Engineer: The target is a bacterial PadR N-terminal domain-containing transcription regulator: MKLLTRSEEFVLLAVWRLQEDAYSLSIRDMLSEITGYEWSLGSVYTPLERLEKKRLLRSSLSNSTPERGGRKKRIYELTRLGREELLNIRAVEQQMWAGVNDAALAGGLA

The starting minibinder is: MNLSELSKEELEELEQIIEDAINDVDEIAYEARQSGNGNAKIKEILLDIMDELYVLLQEVKKEKAQ

Modelled complex:
Amino acid sequence: MKLLTRSEEFVLLAVWRLQEDAYSLSIRDMLSEITGYEWSLGSVYTPLERLEKKRLLRSSLSNSTPERGGRKKRIYELTRLGREELLNIRAVEQQMWAGVNDAALAGGLA
Amino acid sequence: MNLSELSKEELEELEQIIEDAINDVDEIAYEARQSGNGNAKIKEILLDIMDELYVLLQEVKKEKAQ
Repeated sequence: MKLLTRSEEFVLLAVWRLQEDAYSLSIRDMLSEITGYEWSLGSVYTPLERLEKKRLLRSSLSNSTPERGGRKKRIYELTRLGREELLNIRAVEQQMWAGVNDAALAGGLA
Repeated sequence: MNLSELSKEELEELEQIIEDAINDVDEIAYEARQSGNGNAKIKEILLDIMDELYVLLQEVKKEKAQ
């Protein structure tokens, strides 16, 4: 498996954090709020497409709620492979950071 | 668009309509890719439409908050 892009990693994590309410708009909103960068719906759509093609995500349509308005939305969730990939991403990140002296990196920054 | 002419209830209705439209365009794009039609130009147009709807949604939310 090739390394995921940063956008794919963030979207995969956002889907996990949103649980049963992960769809394009909610994912876009969470990523923009947390990262402080403006994410477009188009910039979320491409990672979602790629992650589902890699079978790290799966999706289904939610049921509509006629009394409240609102139509069906495509809800994403992690597959078993997606959960395993997240754990692997964290493990690799931990190895990369293990050689970093946090105090030296932060020194003189103010 | 002159959103200041709408009541709070009308703004709430408009907000839901726009969210529904975003979700509908998203599903149209999804169905197109499932059919094996890899036309990148059509996909880009659909994504642009979703982003324009999102801009309008934010304008409605901003007016509603006033």

Every structure and outcome here is predicted by computation, and no binding has been measured.

In the first design, do Y30V and Q58D damage the interface? Binder Tyr30 hydrogen-bonds to target Glu52 and Ser59 and rests against Arg74, while binder Gln58 has no steady partner.

Analyst: Yes, binding likely suffers badly, and no reliable bound arrangement emerges. Valine lacks tyrosine's reach and hydroxyl, a plausible cause, though the two replacements aren't separated.

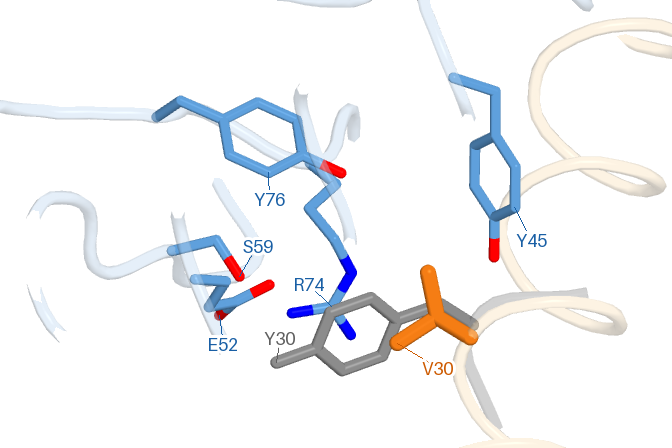
Y30V near target Glu52, Ser59 and Arg74, with the old side chain gray, the new one orange and target residues blue. In every panel, a dashed line is a polar contact in that particular model; the description keeps to bonds found in a majority of the models.

Engineer: Binder Asp24 and Lys43 form salt bridges with target Arg71 and Glu49 respectively, and binder Leu57 touches target Leu25. Do D24N, K43R and L57P compromise recognition?

Analyst: Yes, predicted recognition is severely compromised, leaving the binder's placement uncertain. Proline may disrupt the second helix, since it cannot donate a backbone hydrogen bond.

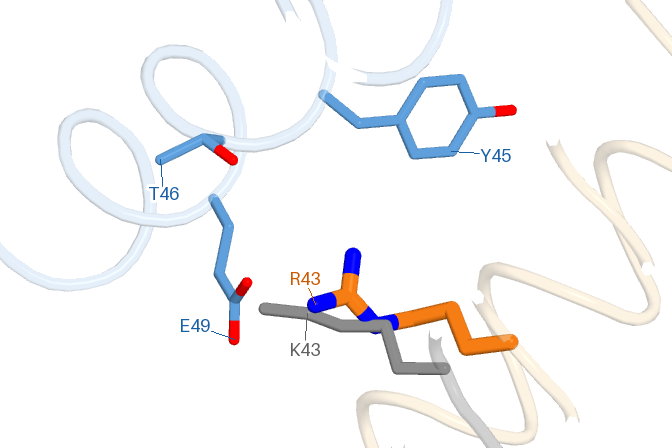
K43R near target Tyr45, Thr46 and Glu49.

Engineer: Binder Asn23 touches target Lys73, and binder Ala29 sits against target Tyr45, hydrogen-bonding through its backbone. Tell me if N23V with A29D compromises binding.

Analyst: Yes, modelled binding is heavily compromised. Val23 keeps its partner, but Asp29 only grazes Tyr45, and binder Arg33 loses target Tyr45 and Glu52. A carboxylate probably fits poorly where a methyl met the ring.

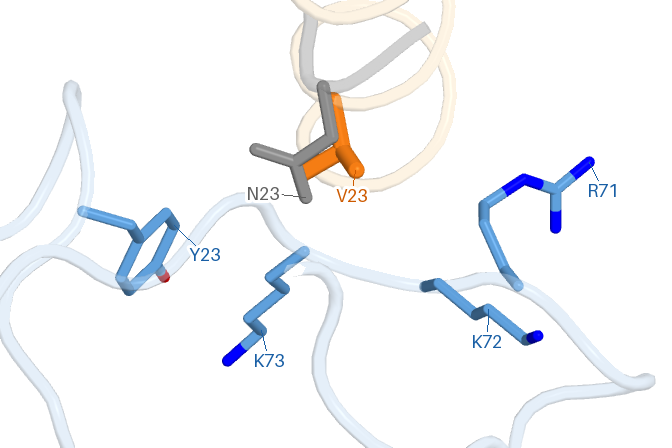
N23V near target Arg71, Lys72 and Lys73.

Engineer: Binder Arg33 contacts target Tyr45, Glu49 and Glu52, and binder Leu47 lies against target Gly42 and Tyr45. Is binding diminished in the R33L, L47P variant?

Analyst: Yes, it is predicted to be diminished. Leu33 still touches Tyr45 and Glu49, but without arginine's hydrogen bond or salt bridge. Pro47 keeps its neighbours and adds target Leu41, yet may strain its helix.

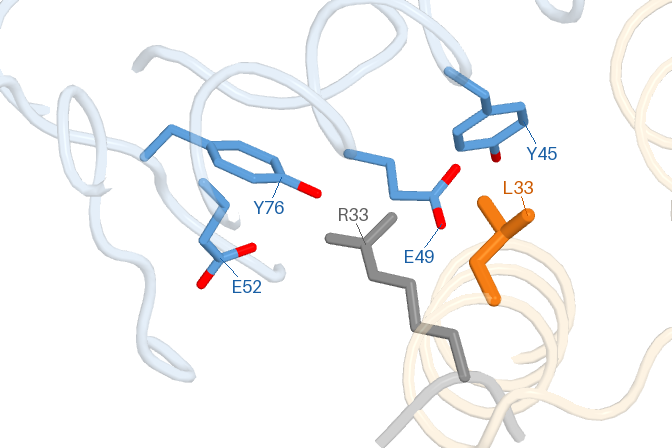
R33L near target Tyr45, Glu49 and Glu52.

Engineer: Do D26L and L47I make a better or a worse binder? Binder Asp26 hydrogen-bonds to target Ser24, and Leu47 again starts against target Gly42 and Tyr45.

Analyst: A worse binder, by prediction. Ile47 keeps those neighbours, while Leu26 touches Ser24 and Tyr45 but cannot make the hydrogen bond. Binder Tyr30 and Arg33 lose hydrogen bonds too, suggesting a small shift in seating.

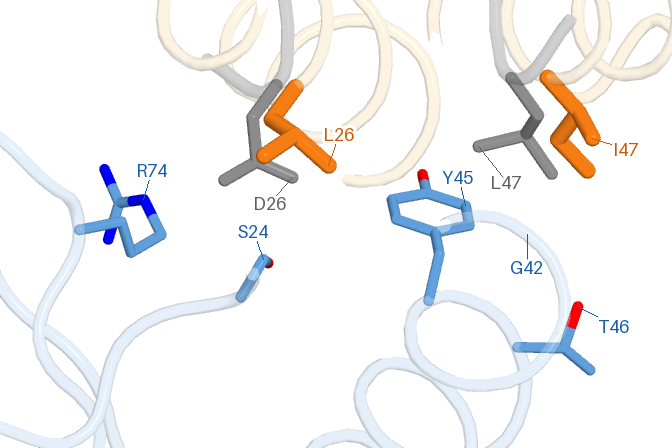
L47I and D26L near target Ser24, Gly42 and Tyr45.

Engineer: Do L47A and M50L damage the interface? Binder Leu47 covers target Gly42 and Tyr45, and binder Met50 meets target Leu41.

Analyst: Yes, binding likely suffers. Leu50 reaches both Leu41 and Tyr45, but Ala47 hardly meets the target, and binder Ala29 and Arg33 lose their hydrogen bonds to Tyr45. Alanine may leave that ring poorly supported.

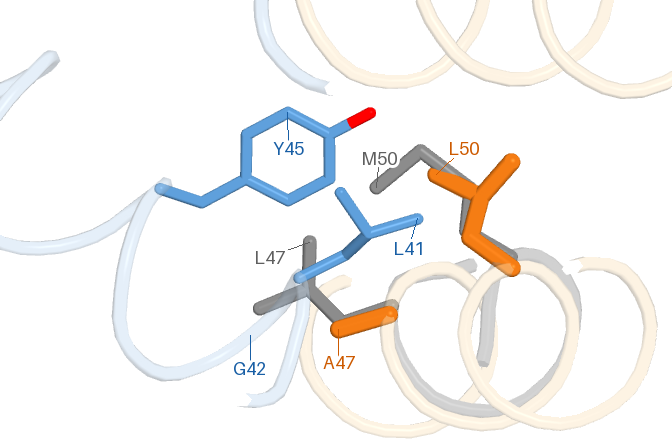
L47A and M50L near target Leu41, Gly42 and Tyr45.

Engineer: Binder Asp24 pairs with target Arg71, and binder Glu27 with target Arg74. Binder Tyr54 touches target Leu25 and Leu41 and hydrogen-bonds to Arg28 and Asp29. Do D24I, E27K and Y54M compromise recognition?

Analyst: Yes, computed recognition is compromised. Both salt bridges go: Ile24 touches target Gly70, and Lys27 finds no lasting partner. Met54 keeps only nonpolar contact with Arg28 and Leu41. Placing a positive charge near Arg74 is one plausible cost.

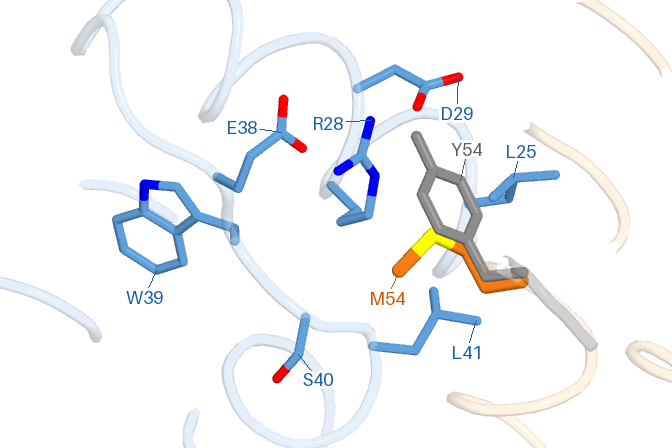
Y54M near target Leu25, Arg28, Asp29 and Leu41.

Engineer: Binder Gln16 rests on the target's Gly69–Gly70 loop, and binder Tyr30 reaches target Glu52, Ser59 and Arg74. Tell me if Q16D with Y30I compromises binding.

Analyst: Yes, predicted binding falls sharply, with no trustworthy complex. Isoleucine, like valine, offers neither ring nor hydroxyl, which again points to position 30 without isolating it.

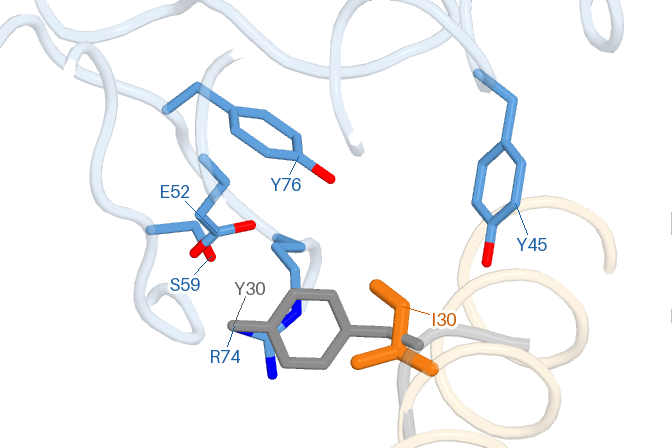
Y30I near target Glu52, Ser59 and Arg74.

Engineer: Is binding diminished with R33M and L47I? Binder Arg33 bonds to target Tyr45 and Glu52, while binder Leu47 touches target Gly42 and Tyr45.

Analyst: Yes, it is expected to be diminished. Met33 lies against target Tyr45 and Glu49 without those polar bonds, and Ile47 retains only Tyr45. Methionine's length apparently cannot substitute for polarity beside these acids, although isoleucine may share the blame.

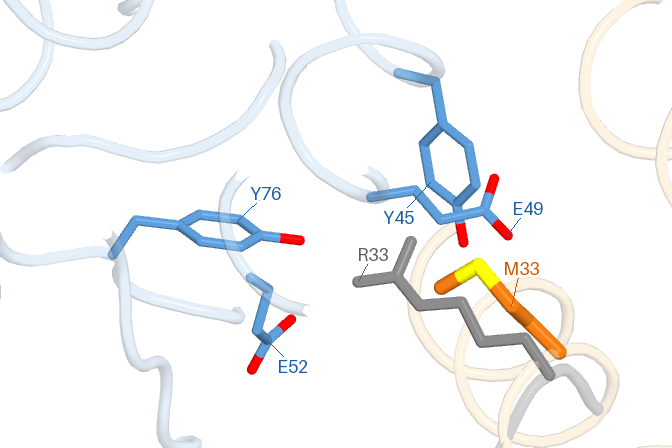
R33M near target Tyr45, Glu49 and Glu52.

Engineer: Binder Asp24 pairs with target Arg71, and binder Asp51 hydrogen-bonds to the backbone of target Leu41 and Gly42. Binder Tyr54 spans target Leu25, Arg28, Asp29 and Leu41. Do D24G, D51N and Y54G make a better or a worse binder?

Analyst: A better binder is predicted, and it becomes the running best, carrying all three forward. Asn51 keeps the backbone bonds, the glycines scarcely reach the target, and binder Leu47 leaves Gly42. The contacts don't explain the gain. A neutral amide may be easier to bury than aspartate, but no replacement can be credited alone.

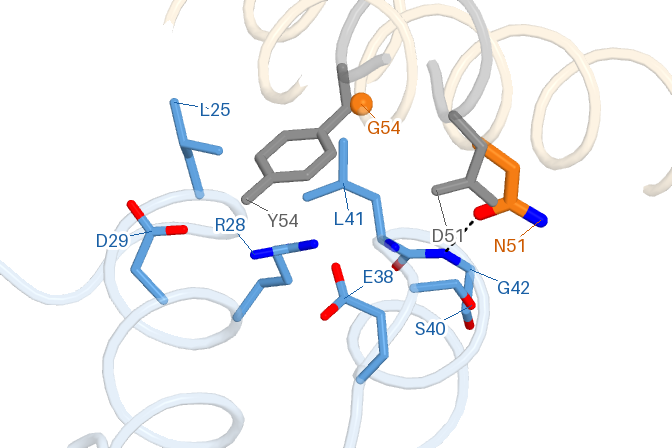
D51N and Y54G near target Arg28, Leu41 and Gly42.

Engineer: In that running best, binder Leu47 touches target Tyr45, and binder Leu57 touches target Leu25. Do L47M and L57V damage the interface?

Analyst: Yes, binding likely suffers. Both new residues keep their partners, so the contacts give no clear reason. Valine's weaker preference for helices could contribute.

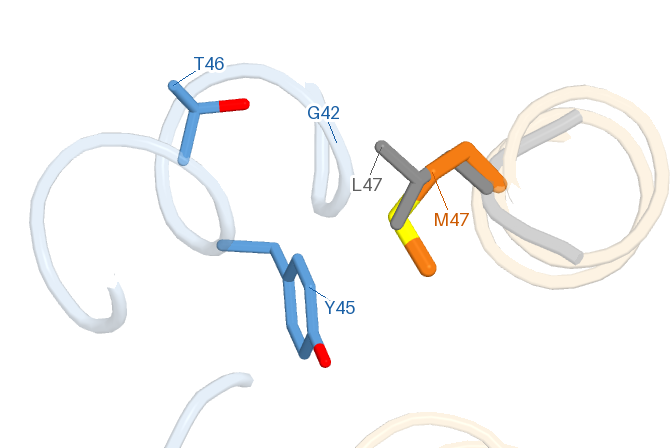
L47M near target Gly42, Tyr45 and Thr46.

Engineer: Binder Asn23 now touches target Arg71, and binder Arg33 bonds to target Tyr45, Tyr76 and Glu52. Do N23E and R33M compromise recognition?

Analyst: Yes, modelled recognition is compromised. Glu23 lies against target Lys73 without forming a salt bridge, and Met33 only skims target Tyr45 and Glu49. The lost polar bonds at 33 may be the cost.

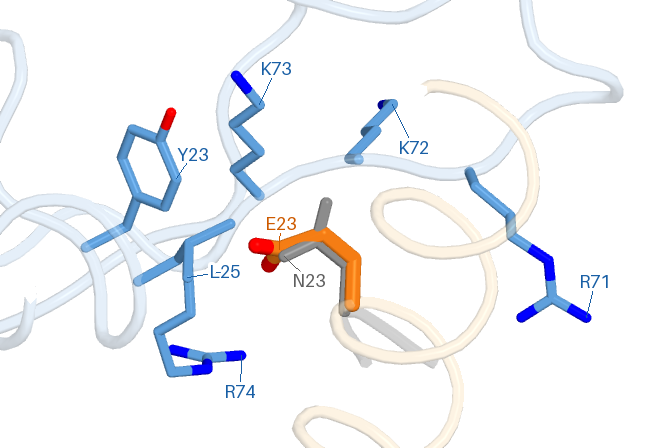
N23E near target Arg71, Lys72 and Lys73.

Engineer: Tell me if Q16V, R33S and Q34R compromise binding. Binder Gln16 brushes target Gly70, binder Arg33 holds target Tyr45, Tyr76 and Glu52, and binder Gln34 has no steady partner.

Analyst: No, predicted binding is intact and about level, so the running best stays. Val16 grazes target Arg68, Arg34 finds no stable contact, and Ser33 hydrogen-bonds to target Glu49. Arginine is thus replaceable here, perhaps because serine still offers the acidic patch a donor.

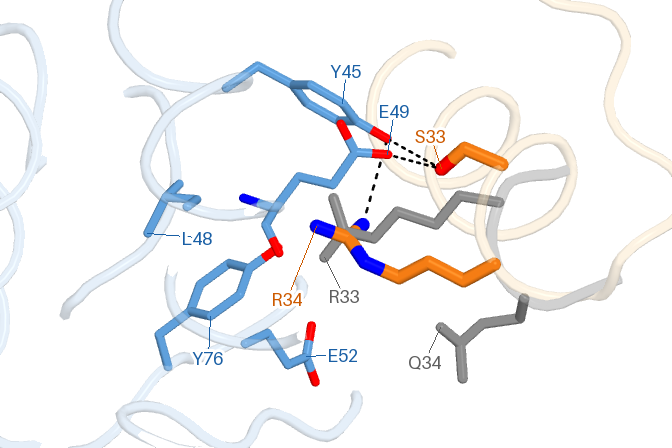
R33S and Q34R near target Tyr45, Glu49 and Glu52.

Engineer: Binder Ile22 touches target Leu41, while binder Tyr30 and Arg33 share target Glu52, with Tyr30 also bonding to Ser59. Is binding diminished with I22V, Y30W and R33Y?

Analyst: Yes, greatly diminished in the prediction. Val22 meets target Leu25 and Leu41. Trp30 keeps target Glu52 and Arg74 but misses Ser59, and Tyr33 just brushes Glu49. Two bulky rings may be unable to reproduce the polar network.

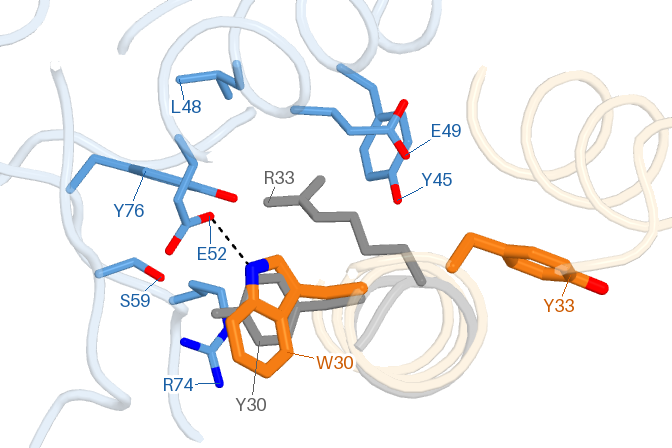
Y30W and R33Y near target Glu49, Glu52, Ser59 and Arg74.

Engineer: Binder Glu19 touches target Leu25, while binder Arg33 and Lys43 pair with target Glu52 and Glu49 respectively. Do E19M, R33V and K43H make a better or a worse binder?

Analyst: A worse binder is expected. Met19 keeps Leu25, Val33 touches Glu49, and His43 rests on target Tyr45. Both salt bridges vanish, probably leaving the acidic patch short of partners.

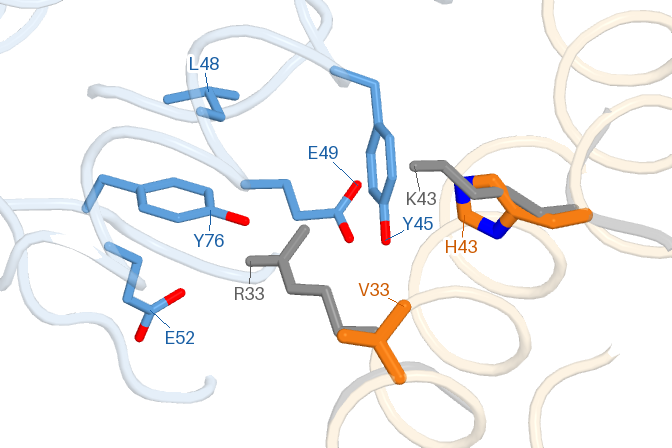
R33V and K43H near target Tyr45, Glu49 and Glu52.

Engineer: Do K43A and L47E damage the interface? Binder Lys43 pairs with target Glu49, and binder Leu47 lies against target Tyr45.

Analyst: Yes, binding likely suffers badly. Ala43 loses contact, Glu47 touches target Gly42 instead of the ring, and binder Arg33 loses its bonds to target Tyr45 and Glu52. Removing a positive charge and adding a negative one probably suits this acidic neighbourhood poorly.

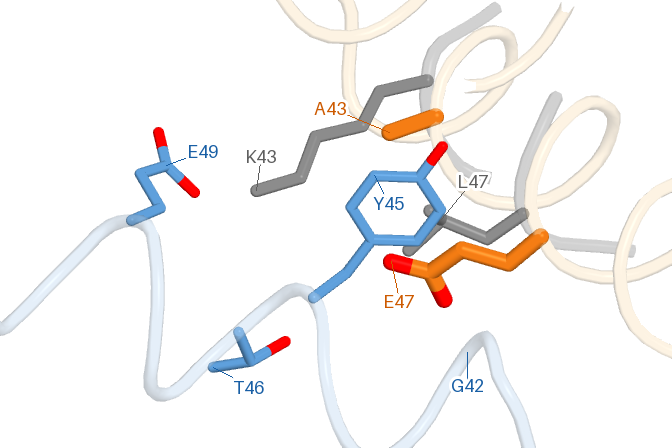
L47E and K43A near target Gly42, Tyr45 and Glu49.

Engineer: Binder Ile22 touches target Leu41, and binder Gln58 now touches target Arg28. Do I22W and Q58E compromise recognition?

Analyst: Yes, predicted recognition is severely compromised. Trp22 spreads across target Ser24, Leu25 and Leu41, taking over the Ser24 hydrogen bond from binder Asp26, while binder Ala29 leaves target Tyr45. Its bulk may displace the helix. Glu58 also approaches the like-charged target Asp29 without a compensating salt bridge.

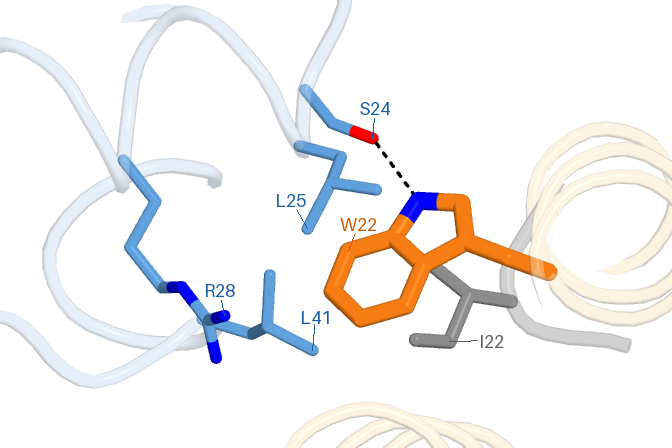
I22W near target Ser24, Leu25 and Leu41.

Engineer: Binder Asp20 touches target Gly70 and Arg71, hydrogen-bonding to the latter's backbone, and binder Gln58 rests against target Arg28. Tell me if D20N with Q58D compromises binding.

Analyst: It doesn't; it is predicted to strengthen it, and both carry forward into a new running best. Asn20 keeps the backbone bond, and binder Asn51 gains a hydrogen bond to target Ser40. Asp58 forms a salt bridge with Arg28, which may outweigh its closeness to target Asp29. Q58D also appeared in the first design, which strengthens the suspicion against Y30V, although the background differs.

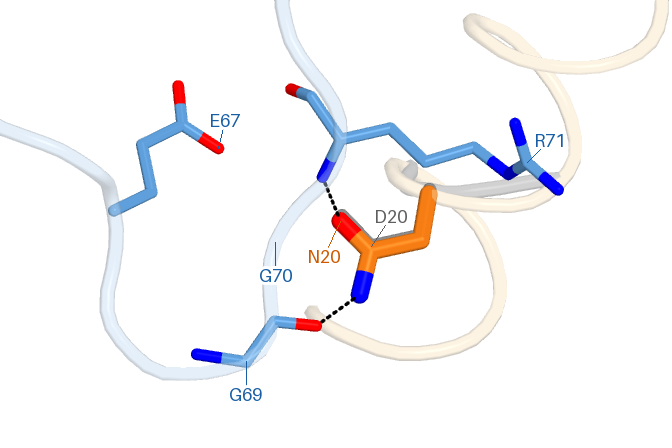
D20N near target Gly69, Gly70 and Arg71.

Engineer: Binder Glu27 pairs with target Arg74, and binder Tyr30 touches that arginine while bonding to target Glu52 and Ser59. Is binding diminished with E27N and Y30L?

Analyst: Yes, computed binding is greatly diminished. Asn27 trades the salt bridge for a hydrogen bond to the backbone of target Lys72, and Leu30 keeps only Arg74. Losing these neighbouring polar anchors together probably loosens the first helix.

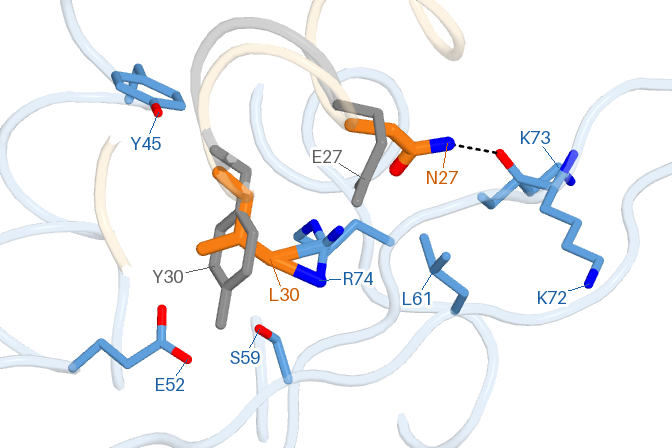
Y30L and E27N near target Glu52, Ser59, Lys72 and Arg74.

Engineer: Which design is best overall?

Analyst: The one carrying D20N, D24G, D51N, Y54G and Q58D, with a confidently modelled interface and better predicted binding than the start: MNLSELSKEELEELEQIIENAINGVDEIAYEARQSGNGNAKIKEILLDIMNELGVLLDEVKKEKAQ

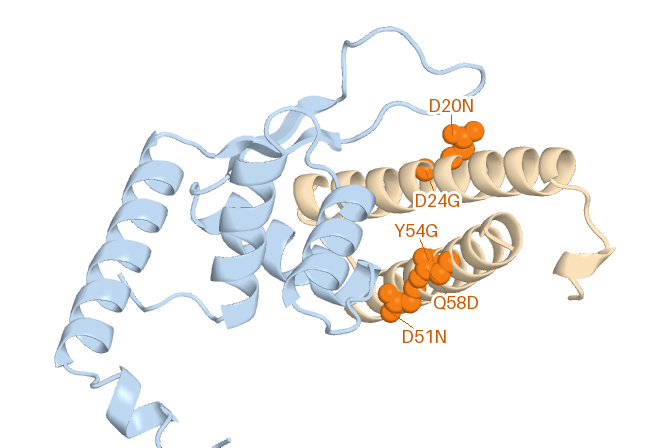
The final complex, with the target pale blue, the binder pale orange and side chains that differ from the start as orange spheres.

Engineer: What does this target want from a binder?

Analyst: The predictions favor tyrosine at binder position 30, reaching target Glu52, Ser59 and Arg74. Every design replacing it fares far worse, though always with other changes. Nearby, they favor binder Glu27 facing target Arg74, and binder Asp26 bonding to target Ser24.

Around target Tyr45, they favor a small Ala29 and a nonpolar Leu47 on the binder. The acidic target Glu49 and Glu52 suit binder Lys43 and a polar donor at 33, either arginine or, in one design, serine. Binder Ile22, Met50 and Leu57 supply moderately sized nonpolar cover for target Leu41 and Leu25.

Asparagines at binder positions 20 and 51 suit the target's exposed backbone, and binder Asp58 and Lys61 complement target Arg28 and Asp29. The original side chains at binder positions 24 and 54 appear dispensable.

The predictions disfavor helical prolines, acids at binder positions 29 or 47, tryptophan at 22, lysine at 27 and hydrophobic residues at 33, though each of these lessons is inferred from combined replacements.